# Mutating a nanobody against a Kitasatospora carrier domain protein

The target is a carrier domain-containing protein from Kitasatospora phosalacinea. The site is mostly helical, with some adjoining loop, and mixes hydrophobic side chains with charged ones.

Target sequence: MPTTTPHEARTRLLAWVEANANAPADSTSPLVGTHAVLDSLALISLTLLIEELRGRAIDPEDYADLDRFSSVDNILRHYFTTDEQSDGAPGARA

Starting nanobody: QVQLQESGGGLVQAGGSLKLSCTASGLNDDIKLLGWFRQIARKKREFVASILLRSGGINYLDSVKGRFIISRDDAKNTLYLQMNSLKPEDTAVYYCAAIAASFSGGTFITKPYWGQGTQVTVSS

Here is the predicted structure of the unmutated complex.
């Protein structure tokens, strides 16, 4: 799996959400909870996209904190950072 | 030709248990997730539980955590859902699912495959 840059991840995540949302959506739109713009099939499919873009699995413990998935912006912050000045520590535990 | 067949549904009293089975055939390398969804009449199918095939990661709908247990037997290509402490709210048709996912031409494509469903009815 190729490593995806934060910019490419943003583009692909937004395109997915816009194409699969049940209402007009942007990077701040709620993805989980009562007002989510994705149904549960779409939300689970989005987690597959996140794994493909990362080239590795989402840590199962992350699902206990749904805030990580609350918007495209939050997904990007937790999984696709621009930490070029760090050693590139993994974005999530394996 | 992905094929999924559920069994094990039925009528059970609240507080009781059922174990659903799903036999799978024709799975290919694009299948990334096996799982269970359920459908209450006139509503969209809702996620219940899944196993990610890449990592083995397991996920549950919050309302079933601690009561339902998903598992698989790779040698038999069979997915299970052990449902304990059942509530009337769990009444639904339960579907086995396999979700294919891949990039095609730069676009991420997903395709769910479904079984025929098995009815679970929980009486009070």
């Amino acid at each position: 799996m190729p490593t995806t840059t934060p910019h490419e991840a943003r583009t692909r995540l937004l395109a997915w959400v816009e194409a699969n949302a049940n209402a007009p959506a942007d990077s701040t739109s709620p993805l989980v909870g009562t007002h989510a713009v994705l149904d549960s099939l779409a939300l689970i499919s989005l987690t597959l996209l996140i794994e493909e873009l990362r080239g590795r699995a989402i840590d199962p413990e992350d699902y206990a904190d749904l805030d990580r998935f609350s918007s495209v912006d939050n997904i990007l912050r937790h999984y696709f950072t621009t930490d070029e000045q760090s050693d590139g520590a993994p974005g999530a535990r394996a | 030709q992905v094929q999924l067949q559920e069994s094990g549904g039925g009528l059970v009293q609240a507080g009781g248990s059922l174990k659903l089975s799903c036999t799978a055939s024709g799975l290919n390398d694009d299948i990334k997730l096996l799982g269970w969804f359920r459908q209450i009449a006139r509503k969209k199918r809702e996620f219940v539980a899944s196993i990610l095939l890449r990592s083995g990661g397991i996920n549950y709908l919050d309302s079933v955590k601690g009561r339902f247990i998903i598992s698989r037997d790779d040698a038999k290509n069979t997915l299970y859902l052990q449902m304990n402490s059942l509530k009337p709210e769990d009444t639904a048709v339960y579907y086995c699912a396999a979700i294919a996912a891949s990039f095609s031409g730069g676009t991420f494509i997903t395709k769910p495959y479904w079984g025929q469903g098995t009815q679970v009815t929980v009486s009070s």

Every structure and outcome here is a computer prediction, untested by experiment. Residues are numbered sequentially along each chain, not by an antibody scheme. Each step mutates the current lead, the best nanobody so far, and is compared with it. Mutations carry forward only when a variant takes the lead.

## Step 1: I99D

Could I99D give the nanobody a tighter hold on the target? No, the predicted hold is far looser. I99, in CDR3, rests against the target's L48, and with aspartate there no reliable binding pose emerges. Burying a charge beside a leucine is probably too costly.

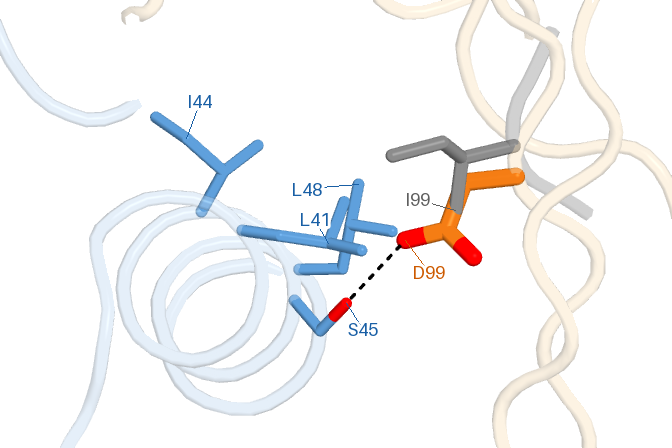
I99D near the target's L41, I44, S45 and L48, with the old side chain gray, the new one orange and target residues blue. Here and below, any dashes link polar atoms that lie close in one sampled model; the text counts only contacts that most of the models share.

## Step 2: F103W + F108K

Does F103W + F108K weaken or strengthen binding? It weakens predicted binding greatly. In CDR3, F103 lies against the target's R12, L49, E52 and L53, and F108 against its W16, L48, L49 and E52. The variant has no dependable pose. Extra bulk, the new charge or both could be responsible.

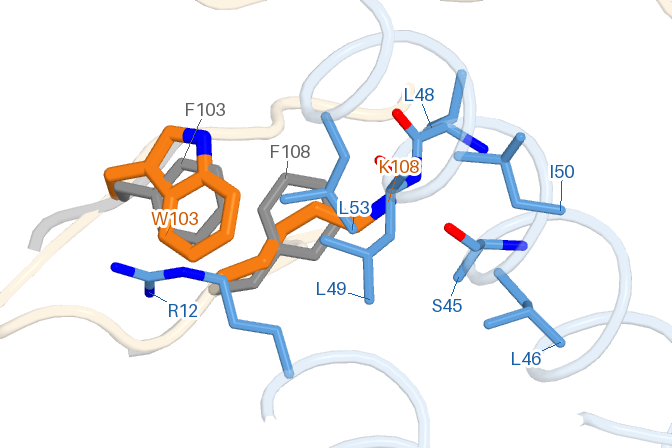
F103W + F108K laid onto the earlier pose, near the target's R12, L48, L49 and L53.

## Step 3: T110R

Is T110R an upgrade? No, it is a predicted downgrade. T110, in CDR3, nestles against the target's W16 and S45, while the arginine variant cannot be placed with confidence. A long, charged side chain may fit this spot poorly.

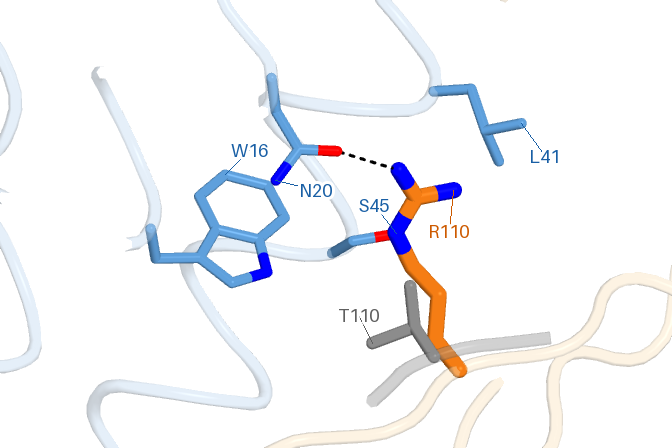
T110R near the target's W16, N20, L41 and S45.

## Step 4: K32H

Would K32H hurt how the nanobody sticks? Yes, it is predicted to hurt. K32, in CDR1, leans on the target's L48 and forms a salt bridge with its E52. Histidine only grazes that glutamate, and the nanobody's A101 also loses L48. Shorter and mostly neutral, histidine likely lacks the reach and charge needed.

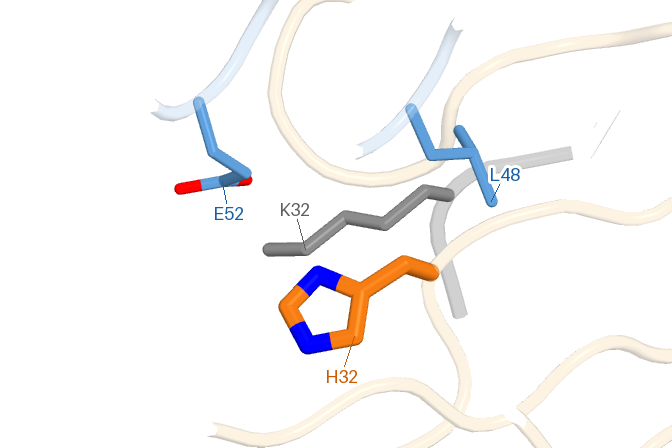
K32H beside the target's L48 and E52.

## Step 5: F108K

Is binding gained or reduced with F108K alone? It is sharply reduced in the prediction. Replacing the ring that covers the target's W16, L48, L49 and E52 leaves no trustworthy pose, so this mutation could account for step 2 by itself. Lysine may suit neither the hydrophobic patch nor the target's positive R12 nearby.

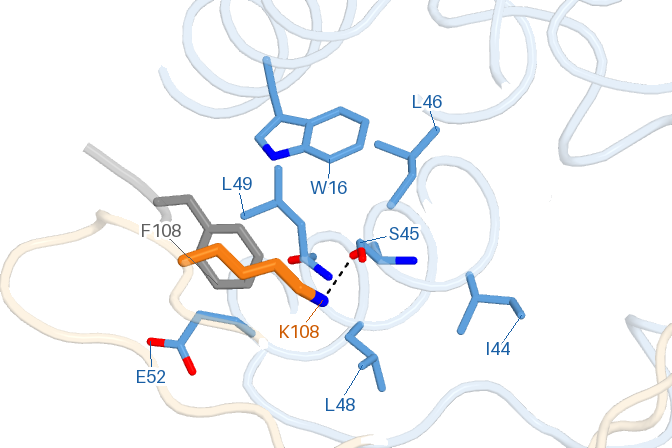
F108K near the target's W16, L48, L49 and E52.

## Step 6: T110H

Is T110H an upgrade over the current lead? Yes, it is a predicted upgrade and takes the lead. Histidine keeps threonine's contacts with the target's W16 and S45 and adds a hydrogen bond to that serine. The compact polar ring seems to fit where arginine does not, though the nanobody's F108 lets go of L48.

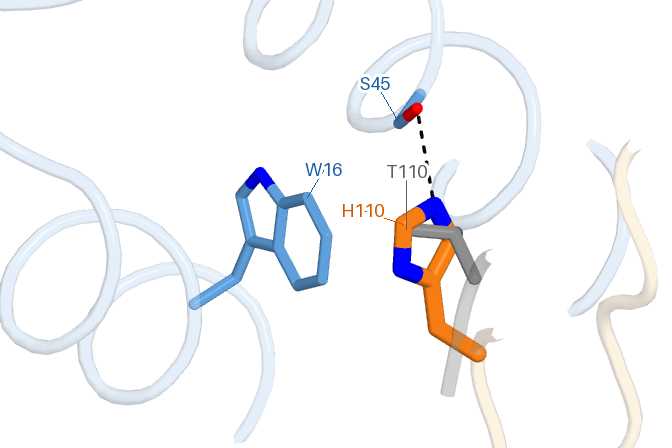
T110H beside the target's W16 and S45.

## Step 7: L33R + I99V

Could L33R + I99V tighten the hold? No, a much looser hold is expected. L33 in CDR1 and I99 in CDR3 both press on the target's L48, and the variant finds no convincing pose. Arginine brings charge to a greasy surface and valine shortens the reach, but their effects cannot be separated.

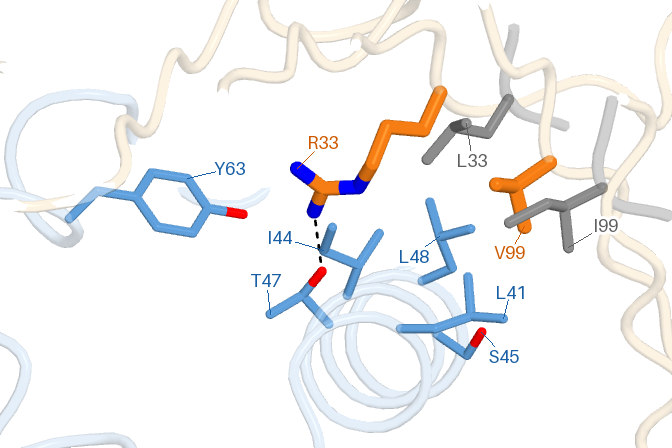
L33R + I99V near the target's L41, I44, L48 and Y63.

## Step 8: F108D

Does F108D weaken or strengthen binding? It weakens it, the model predicts. Aspartate keeps the target's W16 and L49, drops its E52 and forms a salt bridge with its R12. Elsewhere on the nanobody, I99 shifts from the target's L48 to L41, F103 picks up L48, and H110 hydrogen-bonds to the target's N20. However, K32 and R54 lose their salt bridges to the target's E52, which may outweigh the gains.

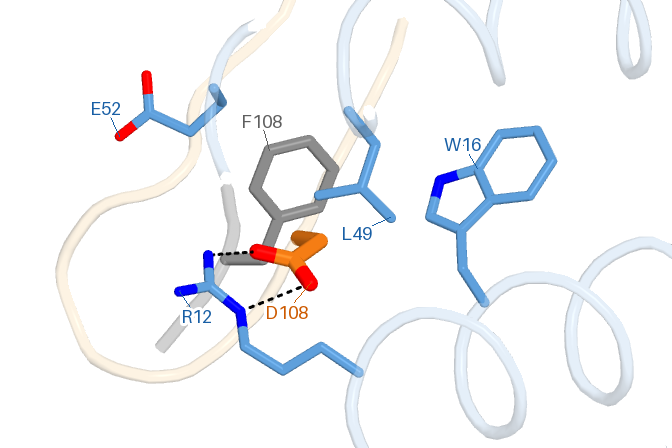
F108D among the target's R12, W16, L49 and E52.

## Step 9: R54L + F108I

Is R54L + F108I an upgrade? No, it is a large predicted downgrade. R54, in CDR2, pairs with the target's E52, hydrogen-bonds to its G55 backbone and touches its R56. The nanobody's F108 covers the target's W16, L49 and E52. With both replaced, the pose is uncertain. Leucine cannot make arginine's polar bonds, but the loss of the ring may matter too.

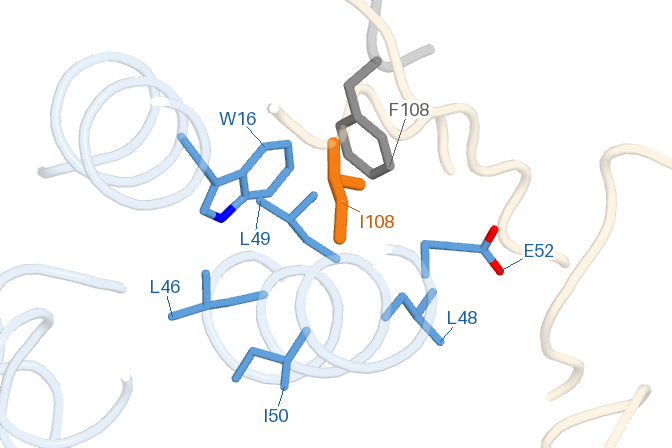
F108I from this variant laid onto the earlier pose, near the target's W16, L48, L49 and E52.

## Step 10: F103L

Would F103L hurt how the nanobody sticks? No, it is predicted to help, and this variant becomes the current lead. Leucine gives up phenylalanine's contacts with the target's R12 and L49 but keeps its E52 and L53, while the nanobody's R54 gains the target's E51. A smaller hydrophobic side chain may let the loops settle more comfortably.

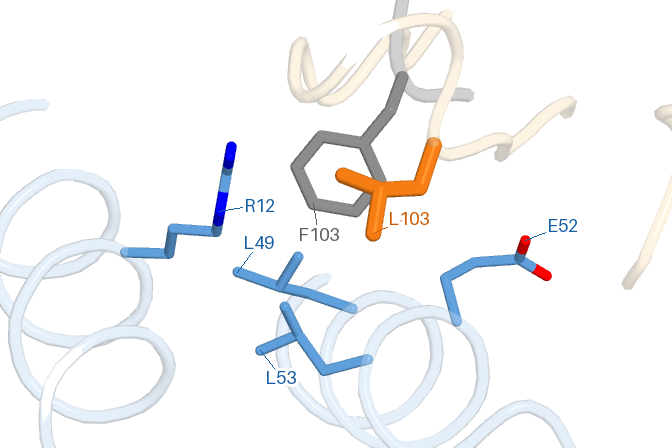
F103L near the target's R12, L49, E52 and L53.

## Step 11: R54Q

Is binding gained or reduced with R54Q? Predicted binding is greatly reduced. Arginine lies along the target's E51 and A57 and pairs with its E52, whereas glutamine makes no lasting contact. The nanobody's S55 also leaves the target's P60. Polarity alone seems insufficient at this acidic patch, which likely calls for length and positive charge.

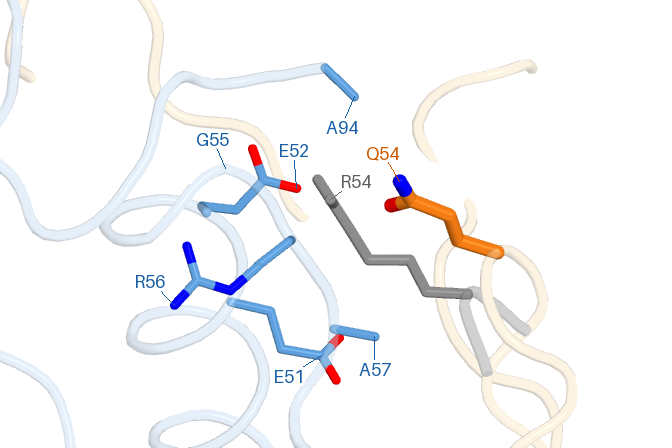
R54Q near the target's E51, E52, R56 and A57.

## Step 12: L52N + S102R

Is L52N + S102R an upgrade over the current lead? Yes, the prediction improves, and both mutations carry forward. In CDR2, leucine's contact with the target's Y63 gives way to asparagine's hydrogen bond with its E51. CDR3 position 102 only brushes the target's E52, before and after. The nanobody's R54 adds a hydrogen bond to the target's E51 backbone and touches its R56. The new polar bonds plausibly help, but neither mutation is tested alone.

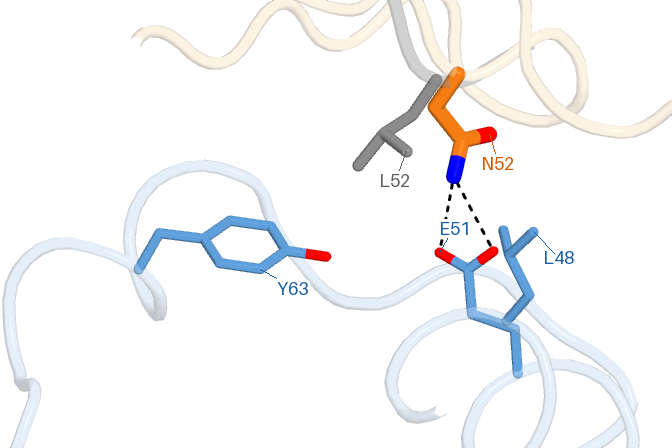
L52N from this variant, near the target's L48, E51 and Y63.

## Step 13: T107I

Could T107I give a tighter hold? No, the predicted hold stays similar, and threonine is kept. This CDR3 residue only skims the target's R12, and isoleucine makes no persistent contact, so there seems little to gain or lose.

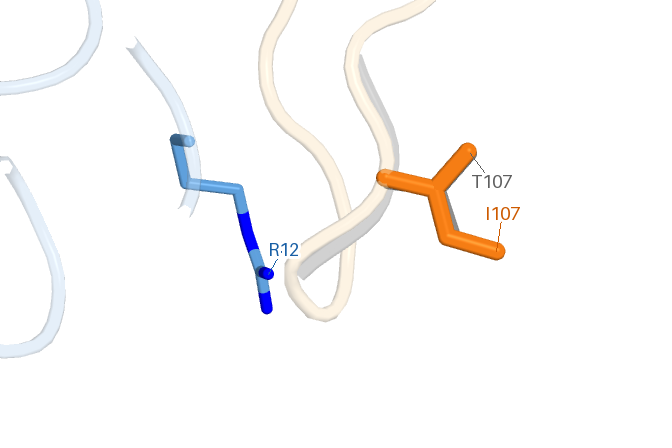
T107I near the target's R12.

## Step 14: F108D

Does F108D weaken or strengthen binding in the current lead? It weakens modelled binding severely. Aspartate again pairs with the target's R12, but this time gives up phenylalanine's contacts with its W16 and L49. Hydrogen bonds involving backbone also vanish, from the nanobody's R54, L103 and G106 to the target's E51, E52 and R12 respectively. The salt bridge apparently cannot make up for these losses.

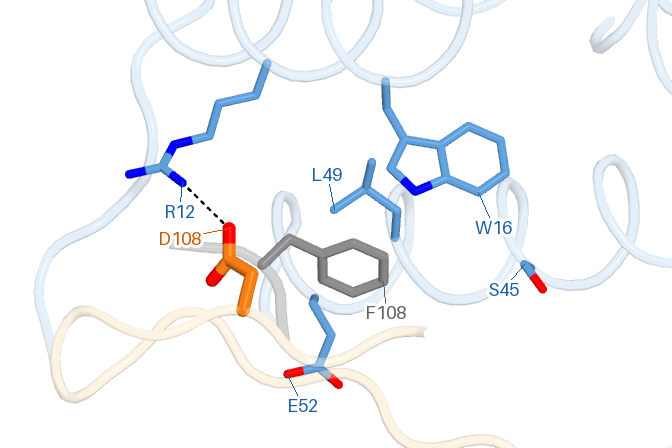
F108D among the target's R12, W16, L49 and E52.

## Step 15: F108D + H110T

Is F108D + H110T an upgrade? Yes, it is a predicted upgrade and becomes the current lead. D108 pairs with the target's R12 and keeps L49, though not W16. T110 lacks histidine's hydrogen bond to the target's S45 but touches W16, S45 and now L49. The nanobody's T107 also meets W16, its S104 makes a backbone hydrogen bond to R12, and its K32 settles against the target's E52.

The hydrogen bonds lost in step 14 are lost here too, and the two variants differ only by H110T. Threonine may let CDR3 cover the hydrophobic patch that phenylalanine vacates. The preferred residue at 110 thus appears to depend on its partner at 108.

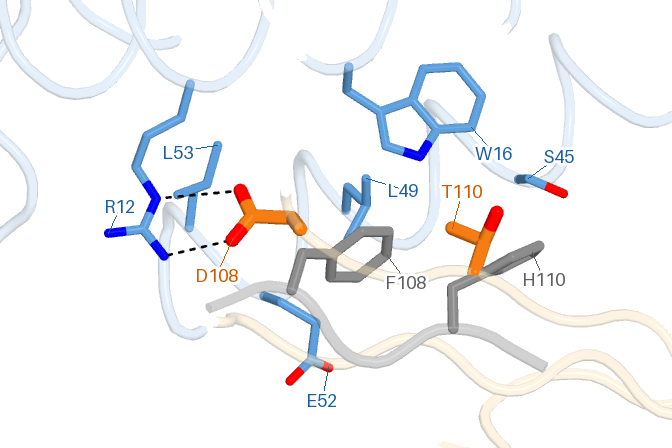
F108D + H110T near the target's R12, W16, S45 and L49.

## Step 16: L33P

Would L33P hurt how the nanobody sticks? Yes, it is predicted to hurt badly. Leucine rests on the target's L48, but proline has no consistent contact, and the nanobody adopts a different pose. Proline may both remove hydrophobic packing and distort CDR1.

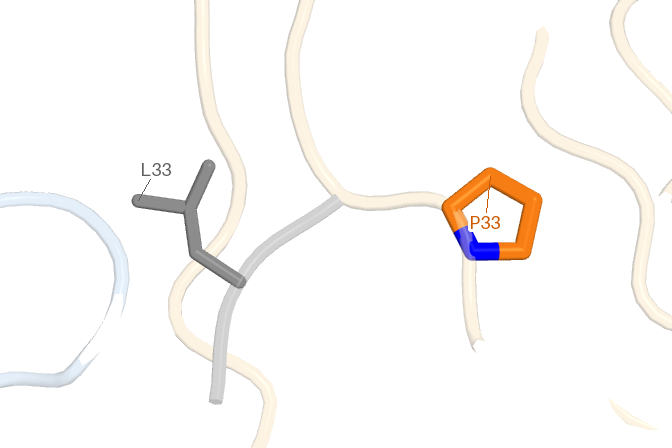
L33P with the old nanobody laid onto the new pose, where no target residue is close enough to draw.

## Step 17: I99A + T107D

Is binding gained or reduced with I99A + T107D? It is heavily reduced in the model. The nanobody's I99 sits on the target's L48 and its T107 on W16, and the variant yields no reliable pose. Alanine may leave a gap, and aspartate puts charge beside a tryptophan, so either could be at fault.

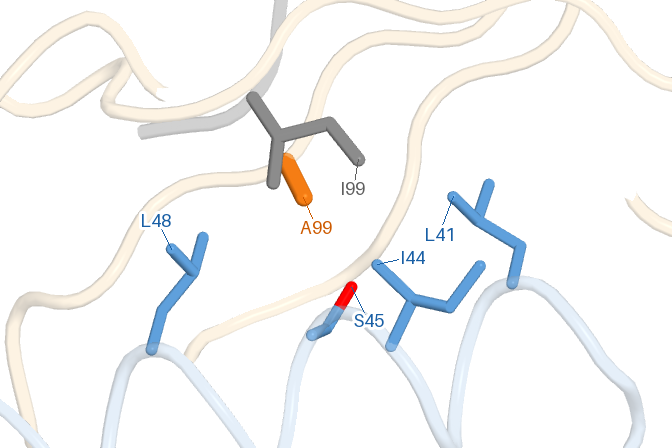
I99A from this variant, near the target's L41, I44, S45 and L48.

## Step 18: N52S + D108I

Is N52S + D108I an upgrade over the current lead? No, it is a steep predicted downgrade. The nanobody's N52 hydrogen-bonds to the target's E51, while its D108 pairs with R12 and touches L49. Without them, no clear pose emerges. Serine may fall short of the glutamate and isoleucine cannot form a salt bridge, though each one's share is unknown.

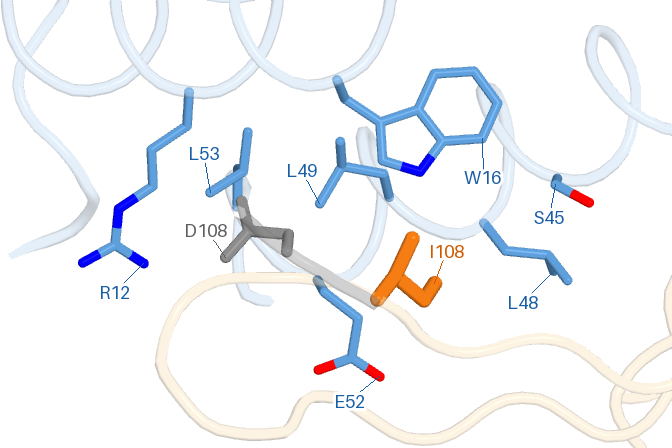
D108I from this variant, near the target's R12, W16, L48 and L49.

## Step 19: L103N + T110S

Could L103N + T110S tighten the hold? No, the computed hold is far looser. Where leucine lies against the target's E52 and L53, asparagine only grazes E52. Serine keeps the target's W16 but loses S45 and L49. The nanobody's K32, R54 and N59 also lose packing against the target's E52, E51 and Y63 respectively. Both mutations remove nonpolar surface, which may loosen the whole interface.

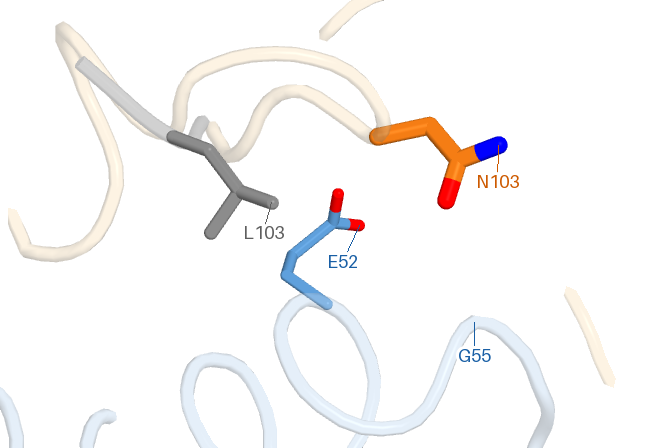
L103N with the old nanobody laid onto the new pose, near the target's E52 and G55.

## The resulting design

The best design overall comes from step 15. It carries L52N + S102R + F103L + F108D, with position 110 back to threonine. Its predicted binding is far better than the starting nanobody's, and its interface is modelled with confidence.

Final nanobody: QVQLQESGGGLVQAGGSLKLSCTASGLNDDIKLLGWFRQIARKKREFVASINLRSGGINYLDSVKGRFIISRDDAKNTLYLQMNSLKPEDTAVYYCAAIAARLSGGTDITKPYWGQGTQVTVSS

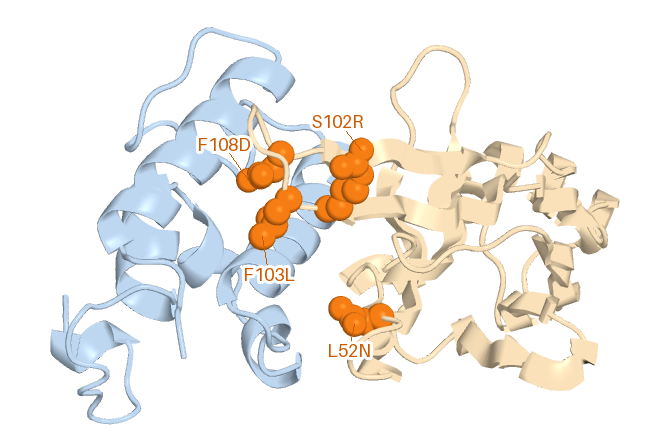
The final complex, with the target pale blue, the nanobody pale orange and side chains that differ from the start as orange spheres.

## What this target wants

The predictions favor hydrophobic cover for the target's L48, supplied by the nanobody's L33, I99 and A101. Framework residues F37, F47 and W114, never mutated here, cover the target's L41 and I44.

At the target's acidic E51 and E52, they favor long, positive side chains at nanobody positions 32 and 54. Asparagine at 52 offers a hydrogen bond, although its benefit is seen only together with S102R.

In CDR3, leucine is preferred to phenylalanine at 103, against the target's L53. Positions 108 and 110, facing the target's R12, W16, S45 and L49, are best chosen together: phenylalanine goes with histidine, and aspartate does better still when paired with threonine.

The predictions argue against charged or shortened side chains at L33 and I99, proline at 33, neutral replacements for K32 or R54, lysine at 108 and arginine at 110. They favor a new salt bridge only when the packing around it holds up.